The target is a ribosomal protein eL8/eL30/eS12/Gadd45 domain-containing protein from Gemmatimonadota.

Target sequence: MGQRSDPPRTASRLLRGLGLARRAGQLRVGVDAVQRAIRRSEAAAVVIASDAPPQVQRKLERLLSSHSLPHTVVLDGDRLGRAVGRERVVALAVTEESLGHRVLELARALEG

Starting minibinder: MEELRRRREELARELLREYGAPEEVREVVDDNMDFLEALIESAERKAEHGDPEEEFERVEEFVRAVVEQAREDVDAL

Folding the sequences together gives this model.
Amino acid sequence: MGQRSDPPRTASRLLRGLGLARRAGQLRVGVDAVQRAIRRSEAAAVVIASDAPPQVQRKLERLLSSHSLPHTVVLDGDRLGRAVGRERVVALAVTEESLGHRVLELARALEG
Amino acid sequence: MEELRRRREELARELLREYGAPEEVREVVDDNMDFLEALIESAERKAEHGDPEEEFERVEEFVRAVVEQAREDVDAL
Repeated sequence: MGQRSDPPRTASRLLRGLGLARRAGQLRVGVDAVQRAIRRSEAAAVVIASDAPPQVQRKLERLLSSHSLPHTVVLDGDRLGRAVGRERVVALAVTEESLGHRVLELARALEG
Repeated sequence: MEELRRRREELARELLREYGAPEEVREVVDDNMDFLEALIESAERKAEHGDPEEEFERVEEFVRAVVEQAREDVDAL
């Protein structure tokens, strides 16, 4: 039943939502900003591009694990970057719980 | 919430008149409104513990941004 999701539409909703989250001041963009948000306990959920360099992904995942924060690995850096007005972005942090939960739900639907 | 539902219906009708392709218009509306309920819930929660006027101003700004983005999306189709 989860296989009946509409992946192109789901990806569009996720990307649109990230752009709107940025306009609302609820998004941190880029590896350094995401790391700061995690350490300051501002992050509710983290999005990592599927094509992030492996060493970057590992570093972020260690930090997320030590802070017990959820994350998802989806899409790619070009698509994430365009969603937030940049060329390429490999890491994003959503700073509000309800928005974070929605992002993770949409990402899960893409995987499934 | 009734105000947001009314705005969603108005946006859809407006875009359907301009574009004429119901499925694409519906997707544009859904894509731009998808996060709105969550952001309003966030603003309501923050208003309970902070400055409610500031949080409501943020919601108004966000709603305007959503409407503008939806119109741009339709124009680009």

All structures and binding outcomes here were computed, and none was measured.

## Mutant 1

Next to the starting design, R26H+D31A+S42N+R58I was predicted to bind the target less well. Binder Asp31 had packed against target Arg13 and Arg16, forming a salt bridge with Arg13, and binder Ser42 had hydrogen-bonded to target Glu96. The other two positions contributed little contact. Losing the acid beside the arginines may have mattered, but the mutant could not be placed reliably and no substitution was isolated.

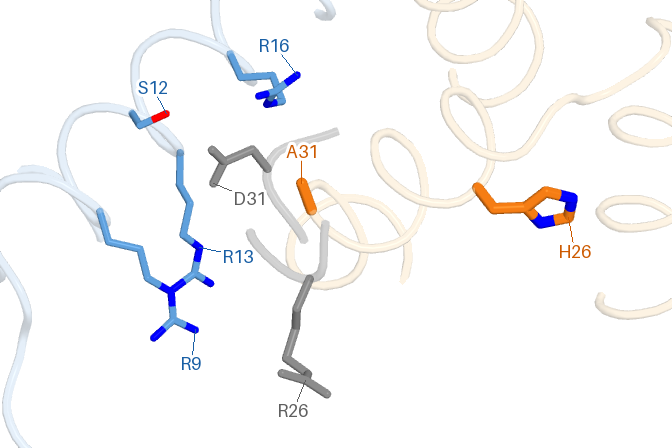
D31A and R26H near target Arg9, Arg13 and Arg16, with old side chains gray, new ones orange and target residues blue. Each close-up shows one of several predicted models, with close polar atoms joined by dashes; a bond that most other predictions lack is treated as absent in the text.

## Mutant 2

E27S+R45M+R58F+F62Y was an affinity-reducing change in the model, and its pose was uncertain. Binder Glu27 had rested against target Arg9, Arg45 had hydrogen-bonded to target Ser98, and Phe62 had covered target Leu20 and Ala24. Binder Arg58 had only grazed target Gln26. The substitutions removed charges from both interface helices, but their effects could not be separated.

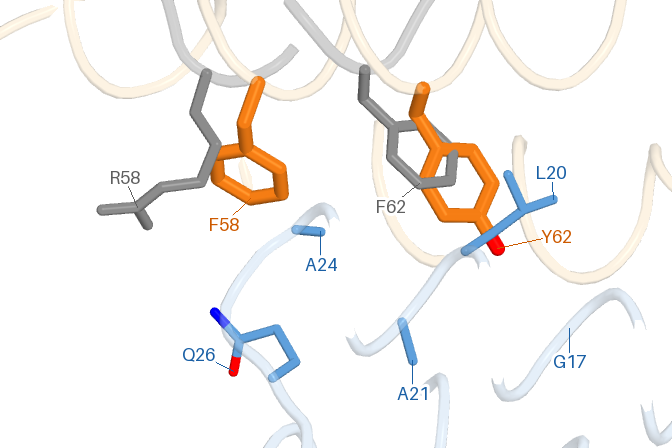
F62Y and R58F near target Leu20, Ala24 and Gln26.

## Mutant 3

K46Y, set against the current lead, came out as the weaker predicted binder, with no dependable pose. Binder Lys46 had only brushed target Glu96, but a positive charge near that acid may have helped in a way that a bulky, neutral ring could not.

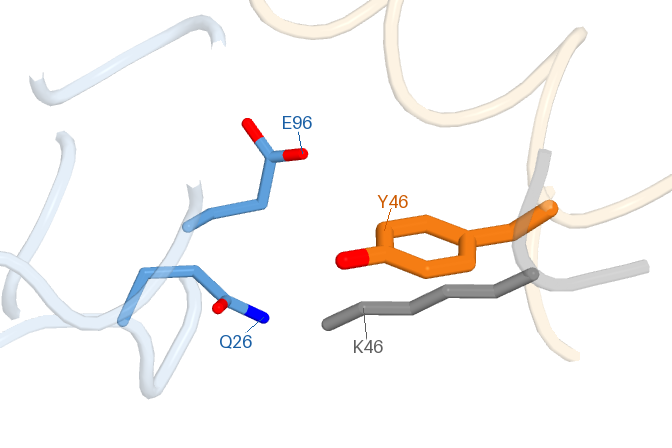
K46Y near target Gln26 and Glu96, with the mutant laid onto the earlier design's pose.

## Mutant 4

Modelling D34E suggested essentially unchanged binding. The longer acid kept binder Asp34's salt bridge to target Arg102 and also reached target Arg13, while binder Asp31 stopped packing on target Arg16. The extra salt bridge brought no net benefit, and the starting design remained the current lead.

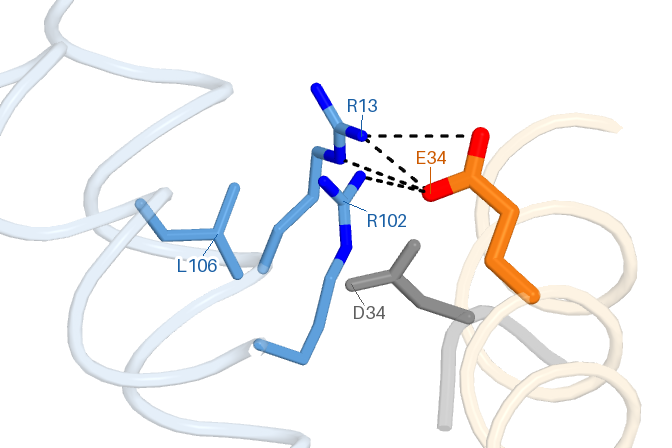
D34E with target Arg13, Arg102 and Leu106.

## Mutant 5

E57R was expected to leave binding about the same. Neither side chain at this position on the binder's third helix touched the target consistently, which probably explains why charge reversal was tolerated. Binder Asp31 again lost its packing on target Arg16. The substitution was not kept.

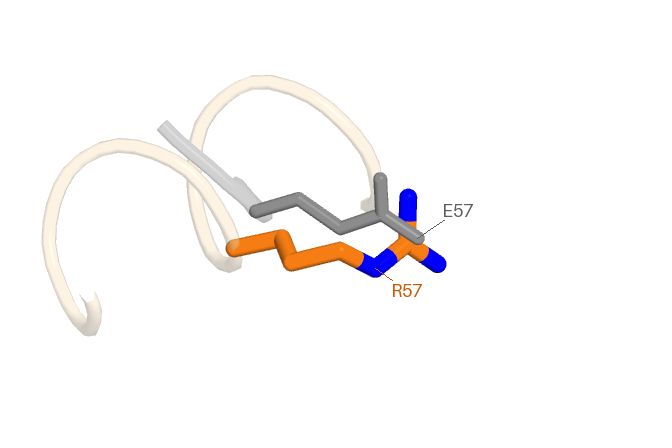
E57R, with the old binder laid onto the new pose and no target residue close enough to draw.

## Mutant 6

F35L+K46T+F62V+V66A made a far looser predicted binder than the current lead, and no credible complex emerged. Binder Phe35 had sat against target Gly17, Leu99, Arg102, Val103 and Leu106. Binder Phe62 and Val66 had shared target Leu20, and Lys46 had lain near target Glu96. Shrinking three hydrophobic side chains together plausibly left the interface underfilled, though none could be blamed individually.

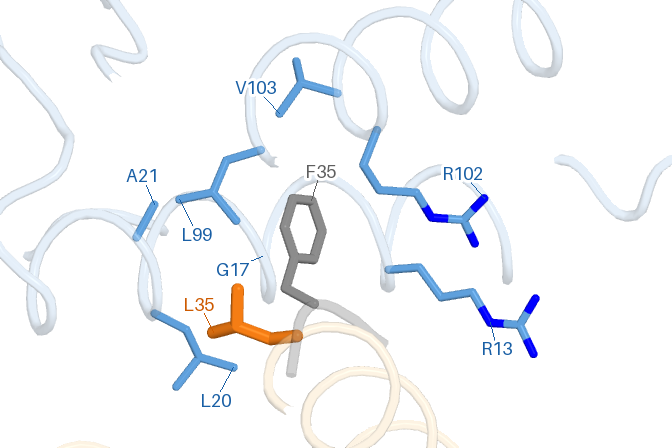
F35L among target Gly17, Leu20, Leu99, Arg102 and Val103, with the mutant laid onto the earlier design's pose.

## Mutant 7

Beside the current lead, D30I bound worse in the prediction and had no well-defined pose. Binder Asp30 had made only glancing contact with target Arg9, too little to explain the result. An acid may simply suit this arginine-rich edge better than a hydrophobic group.

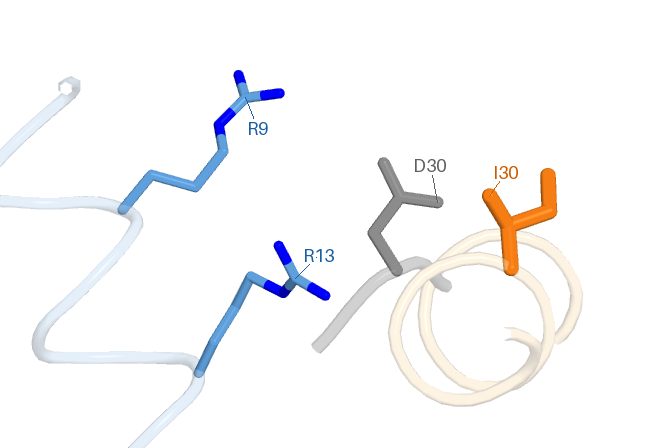
D30I near target Arg9 and Arg13.

## Mutant 8

Q69E was computed to reduce affinity. Binder Gln69 had hydrogen-bonded to target Arg23. Glutamate might have turned this into a salt bridge, but the mutant could not be positioned with confidence, and the contacts did not explain the loss. A nearby arginine was evidently no guarantee that an acid would help.

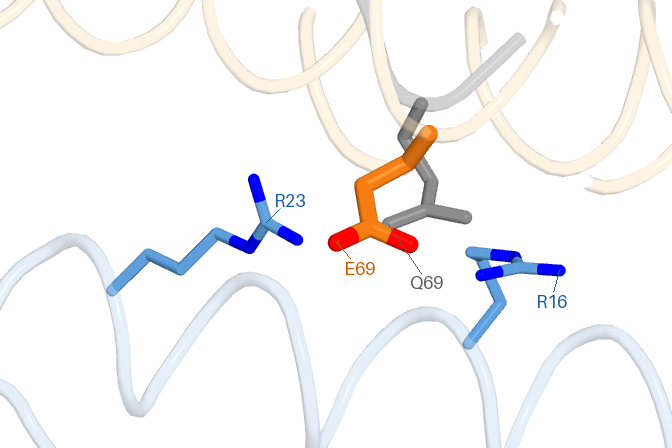
Q69E near target Arg16 and Arg23, with the mutant laid onto the earlier design's pose.

## Mutant 9

Between F35Q and the current lead, the mutant was predicted to bind more weakly, and its placement was unreliable. Binder Phe35 had filled the largely nonpolar patch formed by target Gly17, Leu99, Val103, Leu106 and the side chain of Arg102. A polar amide probably could not replace that broad aromatic surface.

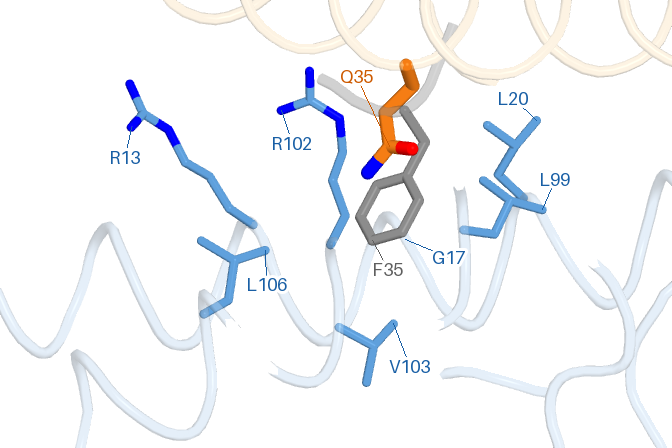
F35Q among target Gly17, Leu99, Arg102, Val103 and Leu106.

## Mutant 10

Modelling F62Y alone suggested better binding, and it became the current lead. Binder Tyr62 kept the contact with target Ala24 but gave up Phe62's packing on Leu20. Elsewhere, binder Ala38 gained a backbone hydrogen bond to target Ser98, and Asp31 lost its packing on target Arg16. The benefit may have come from a small shift in how the binder sat, since the ring's own contacts did not account for it. Mutant 2 had carried the same substitution, which showed how a combination can mask a useful change.

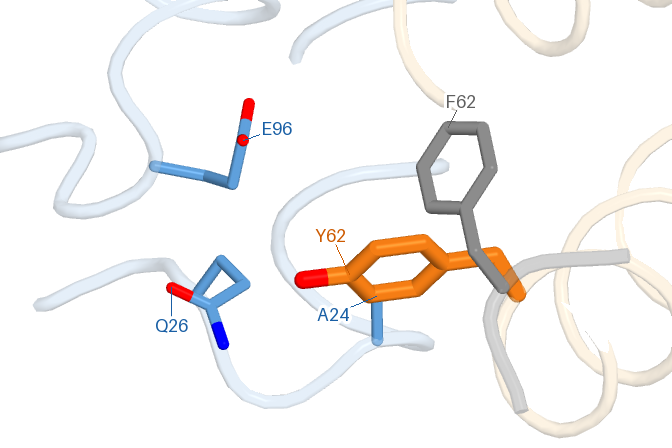
F62Y near target Ala24, Gln26 and Glu96, with the old binder laid onto the new pose.

## Mutant 11

V66L was expected to weaken binding relative to the current lead. Binder Val66 had packed on target Leu20, and with leucine there the complex had no trustworthy pose. The longer side chain may have crowded a spot with little spare room.

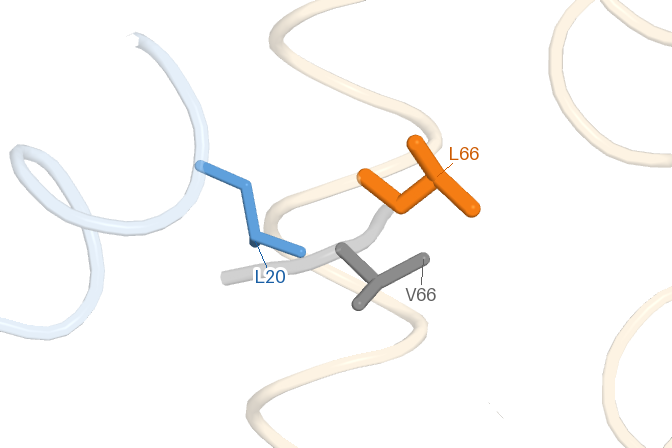
V66L beside target Leu20, with the mutant laid onto the earlier design's pose.

## Mutant 12

N32Y made a far tighter predicted binder and was carried forward. Binder Asn32 had only skimmed target Arg16 in the current lead, whereas Tyr32 packed on both Arg16 and Leu20. Binder Asp31 and Phe35 also gained packing on Arg16, while Asp73 lost its packing there and Gln69 lost its packing on target Arg23. An aromatic ring can lie along an arginine and cover a leucine at once, which likely explained the improvement.

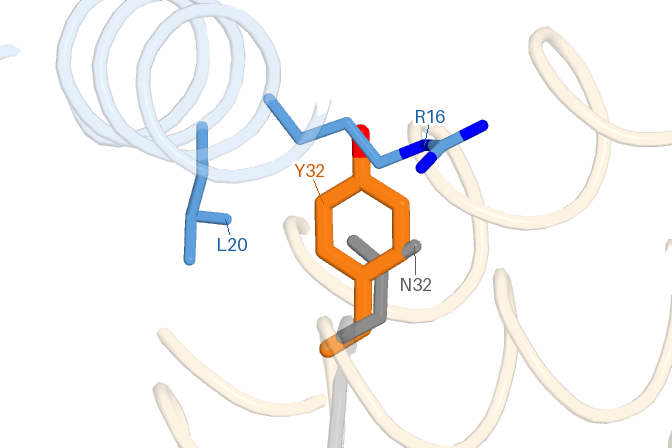
N32Y with target Arg16 and Leu20.

## Mutant 13

Next to the current lead, G50H was predicted to bind about equally well. This binder loop position made no lasting target contact as either glycine or histidine, so the added side chain apparently had nothing to engage. Gly50 stayed.

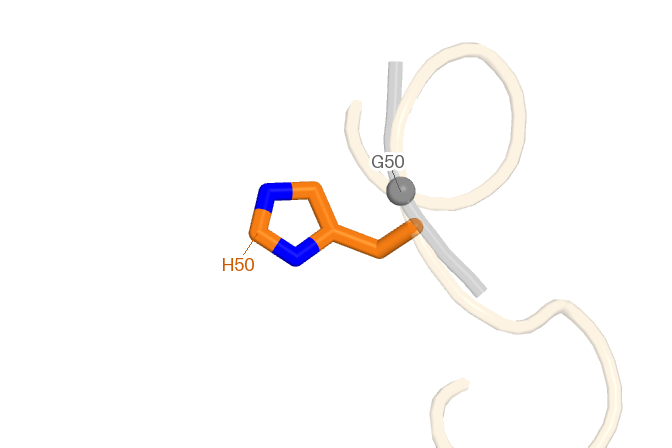
G50H, with no target residue close enough to draw.

## Mutant 14

D31Q+F35W+Q69Y+D73W caused a large drop in computed affinity. Binder Asp31's salt bridges to target Arg9, Arg13 and Arg16 gave way to Gln31 hydrogen bonds with Arg16 and the Arg13 backbone. Binder Trp35 kept the hydrophobic patch and added target Val103, but no longer touched Arg13 or Arg16.

On the binder's third helix, Tyr69 packed on target Gly19, Leu20 and Arg23 without Gln69's hydrogen bond to Arg23, and Glu68 lost its packing on that arginine. Trp73 replaced Asp73's salt bridge to Arg16 with packing alone. Added bulk seemingly did not make up for the lost charge pairing, although no single substitution was isolated.

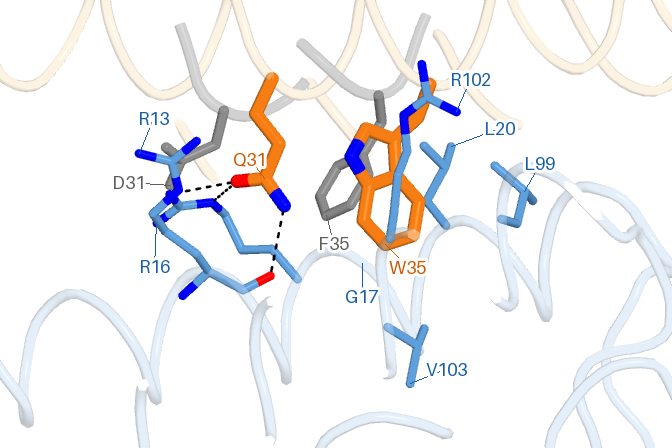
F35W and D31Q among target Arg13, Arg16, Gly17, Leu20, Leu99 and Arg102.

## Mutant 15

A38I, compared with the current lead, gave tighter modelled binding and was retained. Binder Ala38 had scarcely reached target Ser98 and Arg102, while Ile38 packed against both. Binder Gln69 also regained its packing on target Arg23. The branched side chain probably filled spare space beside the Phe35 patch.

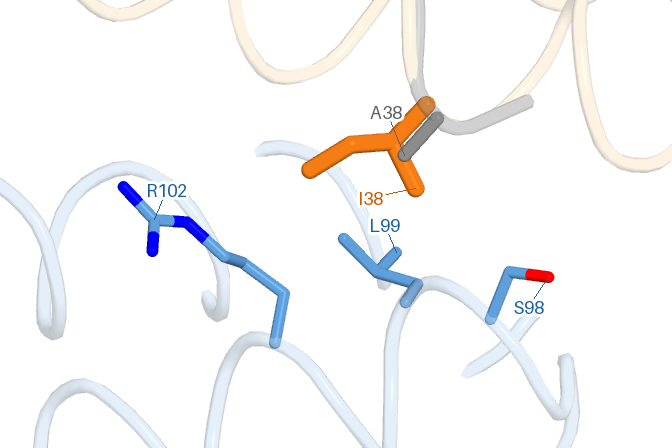
A38I with target Ser98, Leu99 and Arg102.

## Mutant 16

Modelling E61K+Y62F+V66A+V67A suggested better binding, and all four substitutions were kept. Where binder Tyr62 had packed only on target Ala24, the restored Phe62 reached Leu20, Ala24, Gln26, Glu96 and Leu99. Binder Ala66 drew back to a light touch on Leu20, Lys61 just grazed Ala24, and position 67 stayed out of contact.

Binder Arg58 gained a salt bridge to target Glu96, while Ser42 and Lys46 lost their polar contacts with it and Arg45 lost its hydrogen bond to target Ser98. The smaller residue at 66 may have let the ring settle deeper. That would fit the V66L result, and in mutant 6, which also had Ala66, there was no ring at 62 to benefit. The credit nevertheless belonged to the combination.

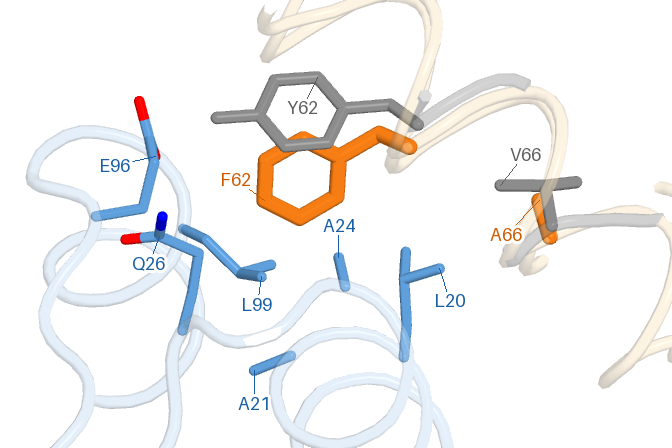
Y62F and V66A among target Leu20, Ala24, Gln26, Glu96 and Leu99.

## The final design

Mutant 16 was the best design overall, with a confidently modelled interface and far better predicted binding than the start. It differed from the start by N32Y+A38I+E61K+V66A+V67A.

Final sequence: MEELRRRREELARELLREYGAPEEVREVVDDYMDFLEILIESAERKAEHGDPEEEFERVEKFVRAAAEQAREDVDAL

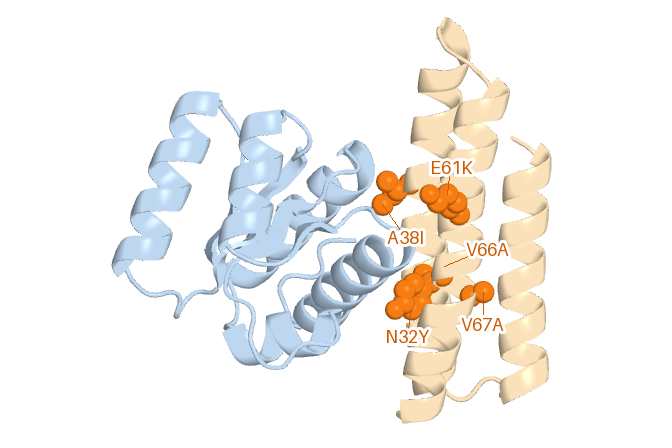
The final complex, with the target pale blue, the binder pale orange and side chains that differ from the start shown as orange spheres.

## What the target wants

The predictions favored a hydrophobic center over target Gly17, Leu20, Ala24, Leu99 and Leu106. On the binder, this meant phenylalanine at 35, tyrosine at 32 against target Arg16 and Leu20, isoleucine at 38 against target Ser98 and Arg102, and an aromatic ring at 62. Tyrosine was preferred at 62 in the starting background, while phenylalanine featured in the best design alongside Ala66. The clearest gains came from enlarging residues 32 and 38, which had only just reached the target.

Around that center, the models favored complementary polar residues. Binder Asp31 paired with target Arg9, Arg13 and Arg16, Asp73 with Arg16, Glu68 and Glu72 with Arg23, and Arg58 with Glu96. Neutral Gln69 hydrogen-bonded to target Arg23.

The predictions argued against glutamine at binder position 35, leucine at 66, glutamate at 69, isoleucine at 30 and tyrosine at 46. Combinations that shrank both central rings or removed the acids facing Arg16 fared especially poorly. Lengthening the acid at 34, or changing the noncontacting positions 50 and 57, offered no predicted gain.